Mutating a minibinder against an archaeal HEPN domain-containing protein

The target was a HEPN domain-containing protein from Archaea, possibly one domain of it.

Target sequence: MEKFLELKEEAIKKLKTADHILTQTYPLVRDSKLLLAVMDNIFLSLTNAMSSLLYYERLSKSIPPFHDNFDSKFNMFASKLVGKHKIKKEHVELLQEVKDIILEHRKSPVEFTRKDCFVICSDDYDMKSISIDKISRYLSEAKSFVEGTLKLIKDTPSANNSV

Starting minibinder: GSEAMRRRVGRKHDRFIPRPEEAKDMPIEELEEKLRKVREHIRIAKKAMRAFPDDPEAMEDLRELLDGFEAFEAVAEEEIEKKRQ

In silico complex, binder last:
Amino acid sequence: MEKFLELKEEAIKKLKTADHILTQTYPLVRDSKLLLAVMDNIFLSLTNAMSSLLYYERLSKSIPPFHDNFDSKFNMFASKLVGKHKIKKEHVELLQEVKDIILEHRKSPVEFTRKDCFVICSDDYDMKSISIDKISRYLSEAKSFVEGTLKLIKDTPSANNSV
Amino acid sequence: GSEAMRRRVGRKHDRFIPRPEEAKDMPIEELEEKLRKVREHIRIAKKAMRAFPDDPEAMEDLRELLDGFEAFEAVAEEEIEKKRQ
């Protein structure tokens, strides 16, 4: 299976997992630590959708090579694909916001939960509160981004004339 | 169930606090740097506890972190004193 198709499938799978945890598991369990799992699945879904489009574009060499890490991929995506496909600024901001939350969560030694949110304490003594309402908004925006981005990926390489 | 899910989602101290027994084998310069960072983490956790004094969920998380940080602090201070002699 082509790499971009594998990434497409993973983006859909992670999005469904995030949705299931937030809409079905969380209301039953009411453990605010599940909200971290939702955010992680949103991040993986967004990243896999972006990567799927990047590798799809590489098949026709319409973009230069890039390294297999987030920063290289995001820089290529923002510089070459956002304008080309008229991707909404809000979706580019979504990618950055979710990535920043995940990085801060991974880096910060002080984090705690409250009712329906988790709080990350940064080195600057800022407390970043990630509520269930904010996570619901990220999930809704992620559905829009993933759906719109994956529609740009067509069976064109296999359906194209080879001449 | 619910308890297993909570433990799997995360505990910060498992990732950020050297085990106290590891302090014995650290060079003094590394131990001093880790102690400086742990003291900063203690200060941040205590400030967070003062921000939410009546929130039992927050206090449970923050107390657990603080206990781990302070356990390492105590051992690190003792080991630094030994190594300076």

None of these binders was made or assayed; their structures and binding effects are all predictions.

The first design changed binder His41 to Tyr and Phe52 to Tyr, and computed binding went up. In helix 4, Tyr41 lay against target Pro109, as histidine had. Loop residue Tyr52 kept the contacts with target Phe112 and Arg114 and also reached Met127. That broader packing may have helped, though neither mutation was tried alone. Both were carried forward.

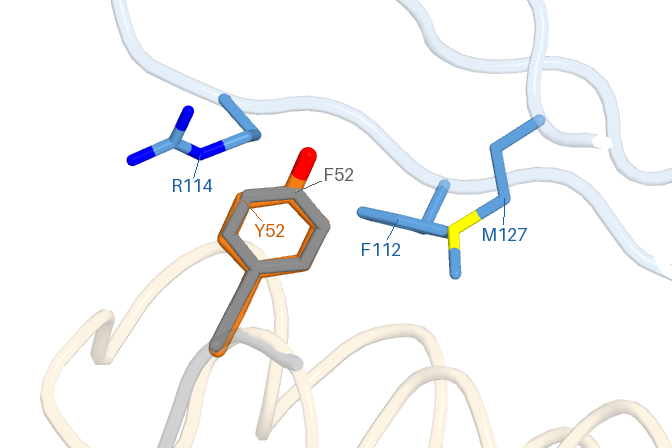
Binder Phe52 to Tyr beside target Phe112, Arg114 and Met127, with the old side chain gray, the new one orange and the target residues blue. In every panel, a dashed line is a polar contact in that particular model; only those that persist from model to model count as bonds in the text.

Mutating Ile44 to Leu and Leu62 to Arg was expected to hurt greatly, and both were discarded. No reliable bound arrangement emerged. Binder Ile44 had nestled against target Val110, Cys121 and Tyr125, while Leu62, in helix 5, had met target Phe112. Placing a charge against that aromatic ring was a plausible cause, although leucine's different branching at position 44 could also have mattered.

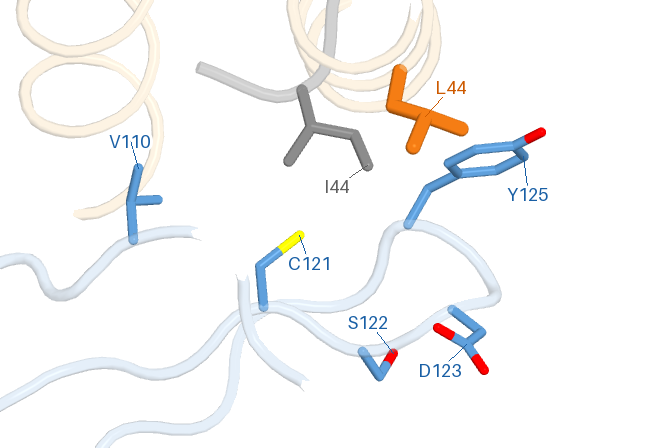
Binder Ile44 to Leu, with target Val110, Cys121 and Tyr125.

The next design combined Glu40 to Leu, Lys47 to Ala and Glu57 to Gln. Computed binding rose over the best design so far, and all three were kept. Binder Glu40 had sat near the similarly negative target Asp123; leucine packed against that residue instead, probably relieving repulsion. Ala47 still touched target Tyr125, and Gln57 preserved the hydrogen bond to target Thr113. Their separate contributions remained unknown.

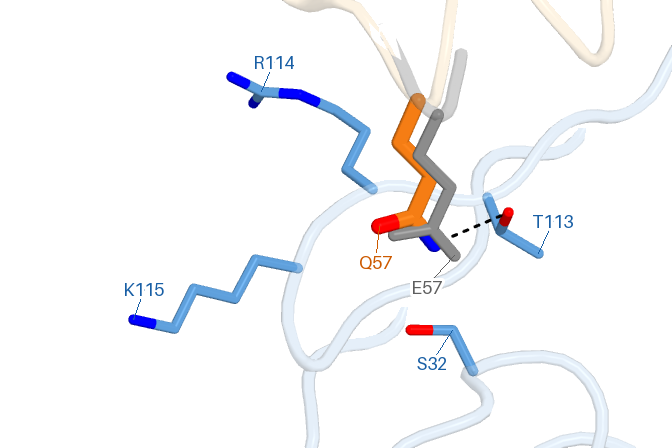
Binder Glu57 to Gln, with target Ser32, Thr113, Arg114 and Lys115.

With Ala47 to Phe and Leu62 to Trp, computed binding fell sharply, so neither was kept. The binder could no longer be placed with confidence. Its Ala47 had rested on target Tyr125 and its Leu62 on target Phe112, and one or both of the larger rings may have lacked room.

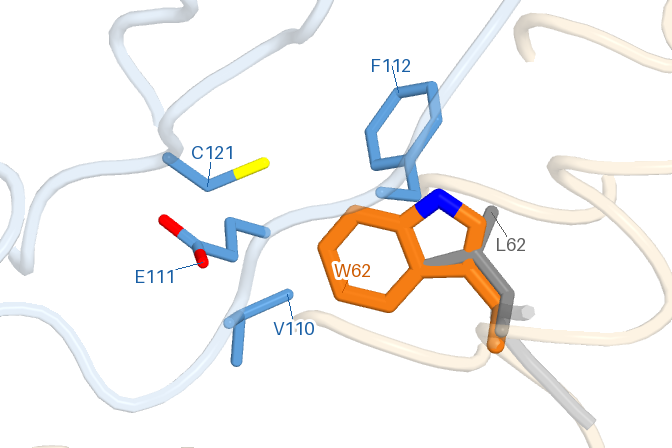
Binder Leu62 to Trp, overlaid on the earlier pose near target Val110, Phe112 and Cys121.

Leu40 to Val together with Asp55 to Lys was expected to hurt badly and was dropped. The modelled complex became uncertain, leaving only the old contacts as clues. Binder Asp55, in a loop, had formed a salt bridge with target Arg114, so lysine would presumably turn attraction into repulsion. The shorter valine might also have lost leucine's contact with target Asp123.

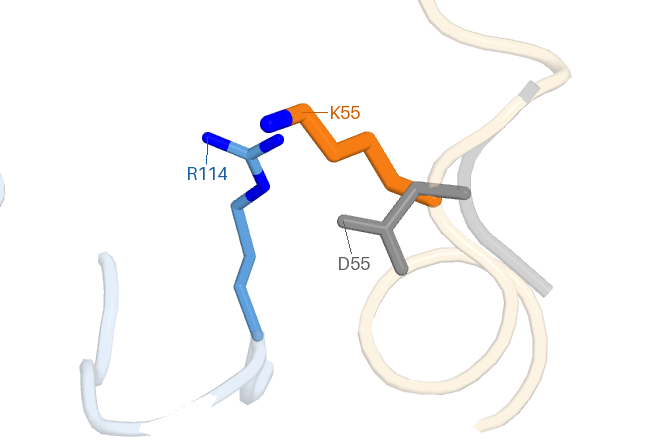
Binder Asp55 to Lys, overlaid on the earlier pose beside target Arg114.

Changing Lys12 to Tyr and Leu65 to Trp lowered computed binding, and the pair was set aside. From helix 2, Lys12 had hydrogen-bonded to the backbone of target His105 and Ser108 and formed a salt bridge with Glu111. Tyrosine, lacking that flexible, charged tip, made no lasting contact. Binder position 65 traded packing against target Val110 for contact with Pro109 and a hydrogen bond to the Glu111 backbone. Losing the lysine's network seemed the likelier cause.

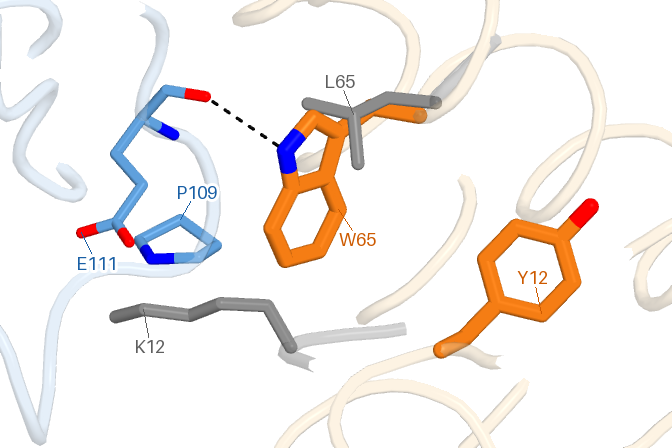
Binder Lys12 to Tyr and Leu65 to Trp near target Pro109 and Glu111, with the old binder overlaid on the new pose.

Another design made three mutations: Ala45 to Phe, Ala51 to Ser and Gln57 to Glu. Computed binding dropped steeply, no dependable pose was found, and none was retained. Binder Ala45 had grazed target Val110, Ala51 had touched target Met127, and Gln57 had hydrogen-bonded to target Thr113. Earlier designs had accommodated Glu57, so suspicion fell more on the alanine replacements, particularly the bulky phenylalanine.

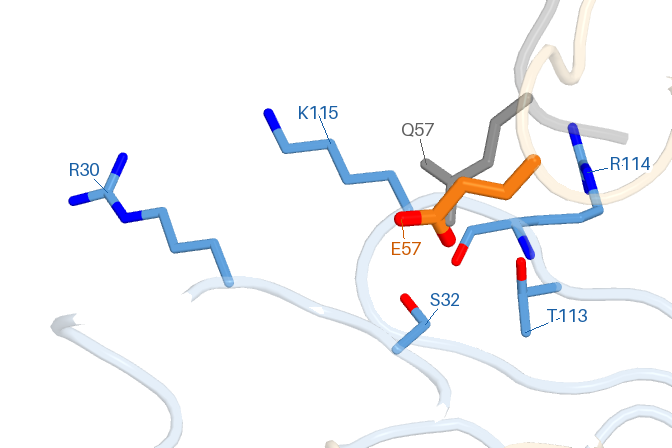
Binder Gln57 to Glu, overlaid on the earlier pose near target Arg30, Thr113 and Arg114.

The combination of Arg6 to Ile, Ala48 to Lys and Leu62 to Lys was expected to hurt severely and was rejected. It gave no trustworthy model of the complex. Binder Arg6 had lacked any consistent target contact, but Ala48 and Leu62 had both covered target Phe112, with Ala48 also meeting target Met127. Burying lysines in this nonpolar patch would probably strip water from their charges without supplying a partner.

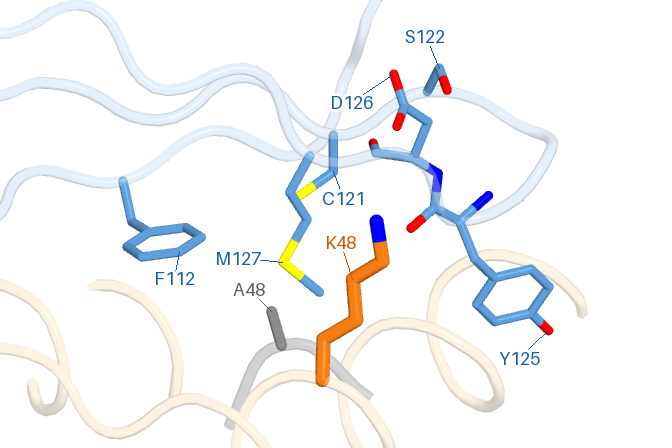
Binder Ala48 to Lys, overlaid on the earlier pose near target Phe112, Cys121, Tyr125 and Met127.

Pairing Arg43 to Lys with Leu65 to Trp left computed binding about the same, and the best design so far stood. Lys43 packed against target Tyr125, which arginine had only brushed. Trp65 kept target Val110 and added Pro109 and a hydrogen bond to the Glu111 backbone. Losses elsewhere, including the salt bridge from binder Asp61 to target Lys33, may have offset these gains. Tryptophan's apparent tolerance here also pointed toward Lys12 to Tyr as the trouble in its earlier pairing.

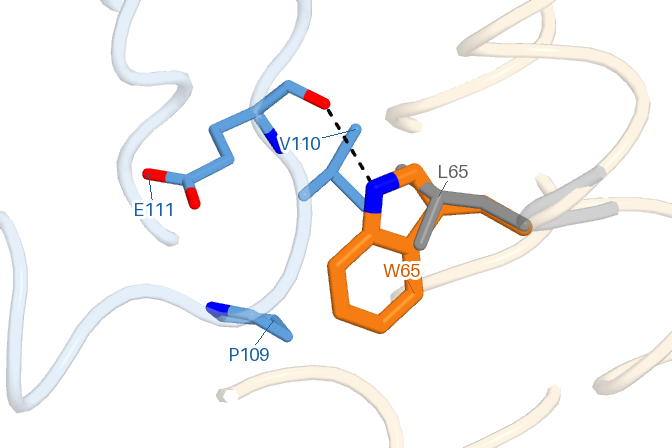
Binder Leu65 to Trp, with target Pro109, Val110 and Glu111.

On its own, Val9 to Ile was expected to make little difference and was not adopted. Neither side chain at this helix 1 position held a steady contact with the target, so the extra carbon apparently had nothing to engage.

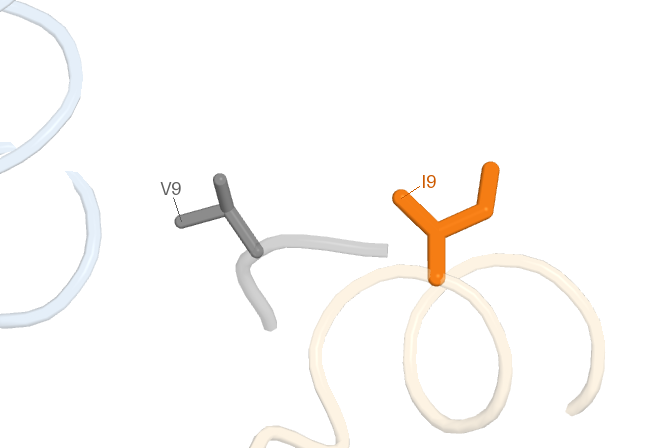
Binder Val9 to Ile, with the old binder overlaid on the new pose and no target residue near enough to draw.

After the single mutation Phe16 to Leu, computed binding was essentially unchanged, and phenylalanine stayed. Its ring, in helix 2, had spanned target Lys107, Ser108 and Pro109, whereas leucine reached only Pro109. The ring's wider coverage of this loop therefore seemed to add little.

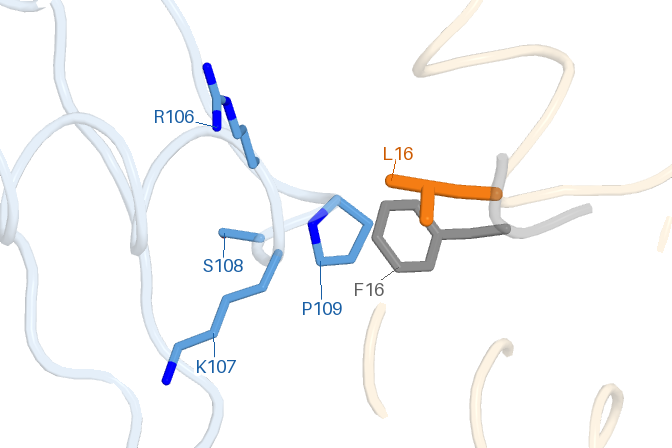
Binder Phe16 to Leu, with target Arg106, Lys107, Ser108 and Pro109.

Asp55 to Tyr and Phe69 to Trp together sent computed binding far down, and both were abandoned. Tyr55 still lay against target Arg114 but could not form the salt bridge. Trp69, in helix 5, touched target Pro109 and Val110 just as phenylalanine had. Both designs lacking Asp55 had now fared very poorly, suggesting that its charge mattered, although each carried a second mutation.

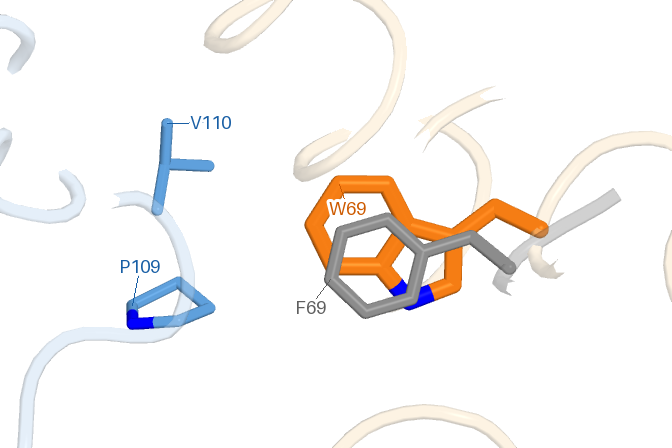
Binder Phe69 to Trp, with target Pro109 and Val110.

Phe69 to Tyr, made alone, was expected to help and was carried forward. The ring remained against target Pro109, gave up its packing with Val110 and gained a hydrogen bond to the Pro109 backbone. Tyrosine's hydroxyl can donate to a backbone carbonyl while its ring covers the proline, which likely explained the gain.

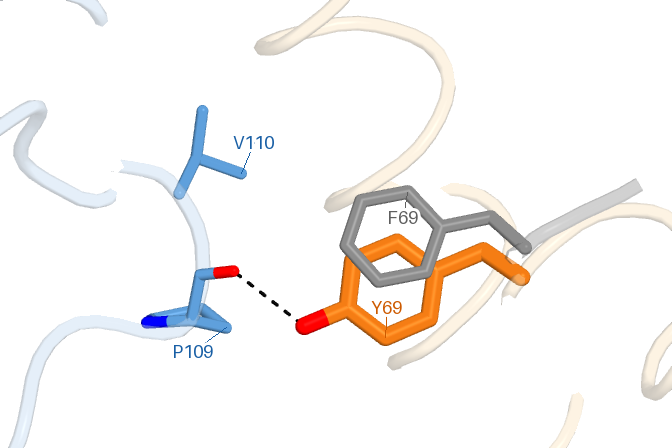
Binder Phe69 to Tyr, with target Pro109 and Val110.

A design with Phe16 to Met, Leu65 to Gln and Tyr69 to Gln saw computed binding go down and was not kept. Met16 touched only target Pro109, as the tolerated leucine had. Gln65 exchanged packing against target Val110 for a hydrogen bond to the target's Glu111 backbone. Gln69 lost both tyrosine contacts with target Pro109 and merely skimmed Val110. The glutamines probably covered this nonpolar stretch less well, and binder Lys12 also lost its salt bridge.

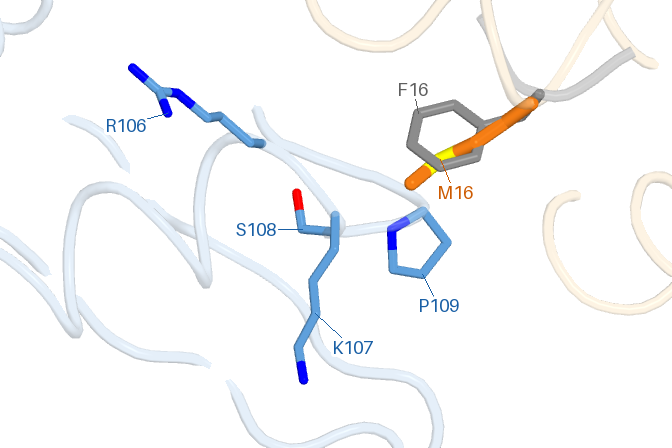
Binder Phe16 to Met, with target Arg106, Lys107, Ser108 and Pro109.

Mutating Arg43 to Tyr and Ala58 to Tyr was expected to hurt a great deal, so both were discarded. No convincing bound pose remained. Binder Arg43 had made only glancing contact with target Tyr125, but Ala58 had sat against target Phe112, its backbone hydrogen-bonded to that of target Thr113. So close an approach may have left no space for a tyrosine ring.

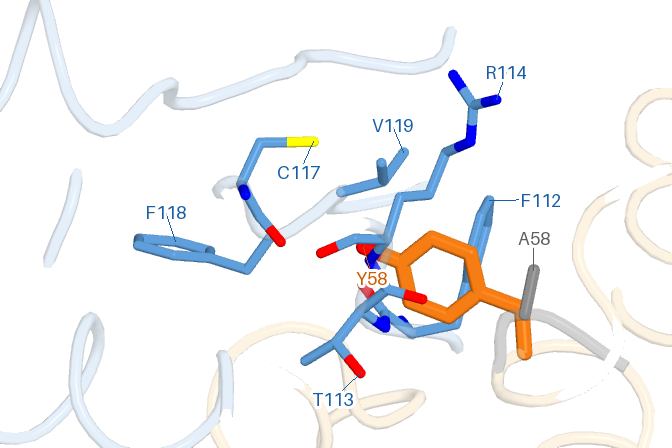
Binder Ala58 to Tyr, overlaid on the earlier pose near target Phe112, Thr113 and Arg114.

The best design overall carried Glu40 to Leu, His41 to Tyr, Lys47 to Ala, Phe52 to Tyr, Glu57 to Gln and Phe69 to Tyr. Its computed binding was far better than the starting design's, and its interface was confidently predicted.

Final sequence: GSEAMRRRVGRKHDRFIPRPEEAKDMPIEELEEKLRKVRLYIRIAKAAMRAYPDDPQAMEDLRELLDGYEAFEAVAEEEIEKKRQ

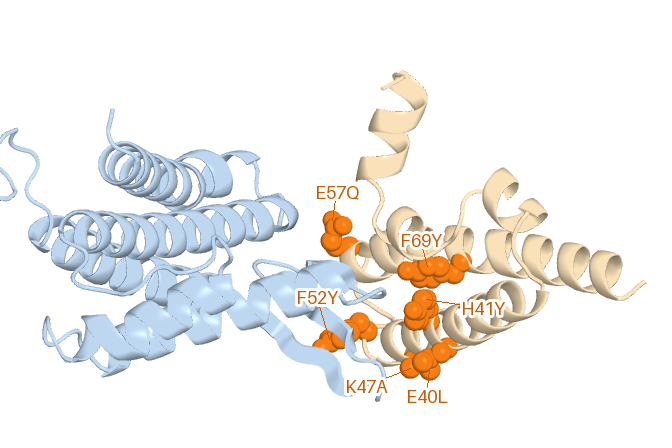
The whole final complex, with the target pale blue, the binder pale orange and side chains that differ from the start as orange spheres.

The predictions favored close nonpolar packing over target Val110, Phe112, Cys121 and Tyr125, supplied by binder Ile44, Leu62 and Leu65 and by small alanines at positions 47, 48 and 58. They favored tyrosines at binder positions 41 and 52 as a pair and, most clearly, at 69, where one side chain could both cover target Pro109 and bond to its backbone. Among polar contacts, the preferred designs paired binder Lys12 with target Glu111, binder Asp55 with target Arg114 and binder Asp61 with target Lys33. They also kept hydrogen bonds from binder Gln57 and Asp61 to target Thr113, and an uncharged residue at position 40 beside target Asp123.

Binder positions 9 and 16 tolerated modest nonpolar swaps. The predictions argued against putting charges or bulky rings at binder positions 48, 58 and 62 around target Phe112, removing Lys12 or Asp55, and placing glutamines at 65 and 69, though these cautions were all inferred from designs with several mutations.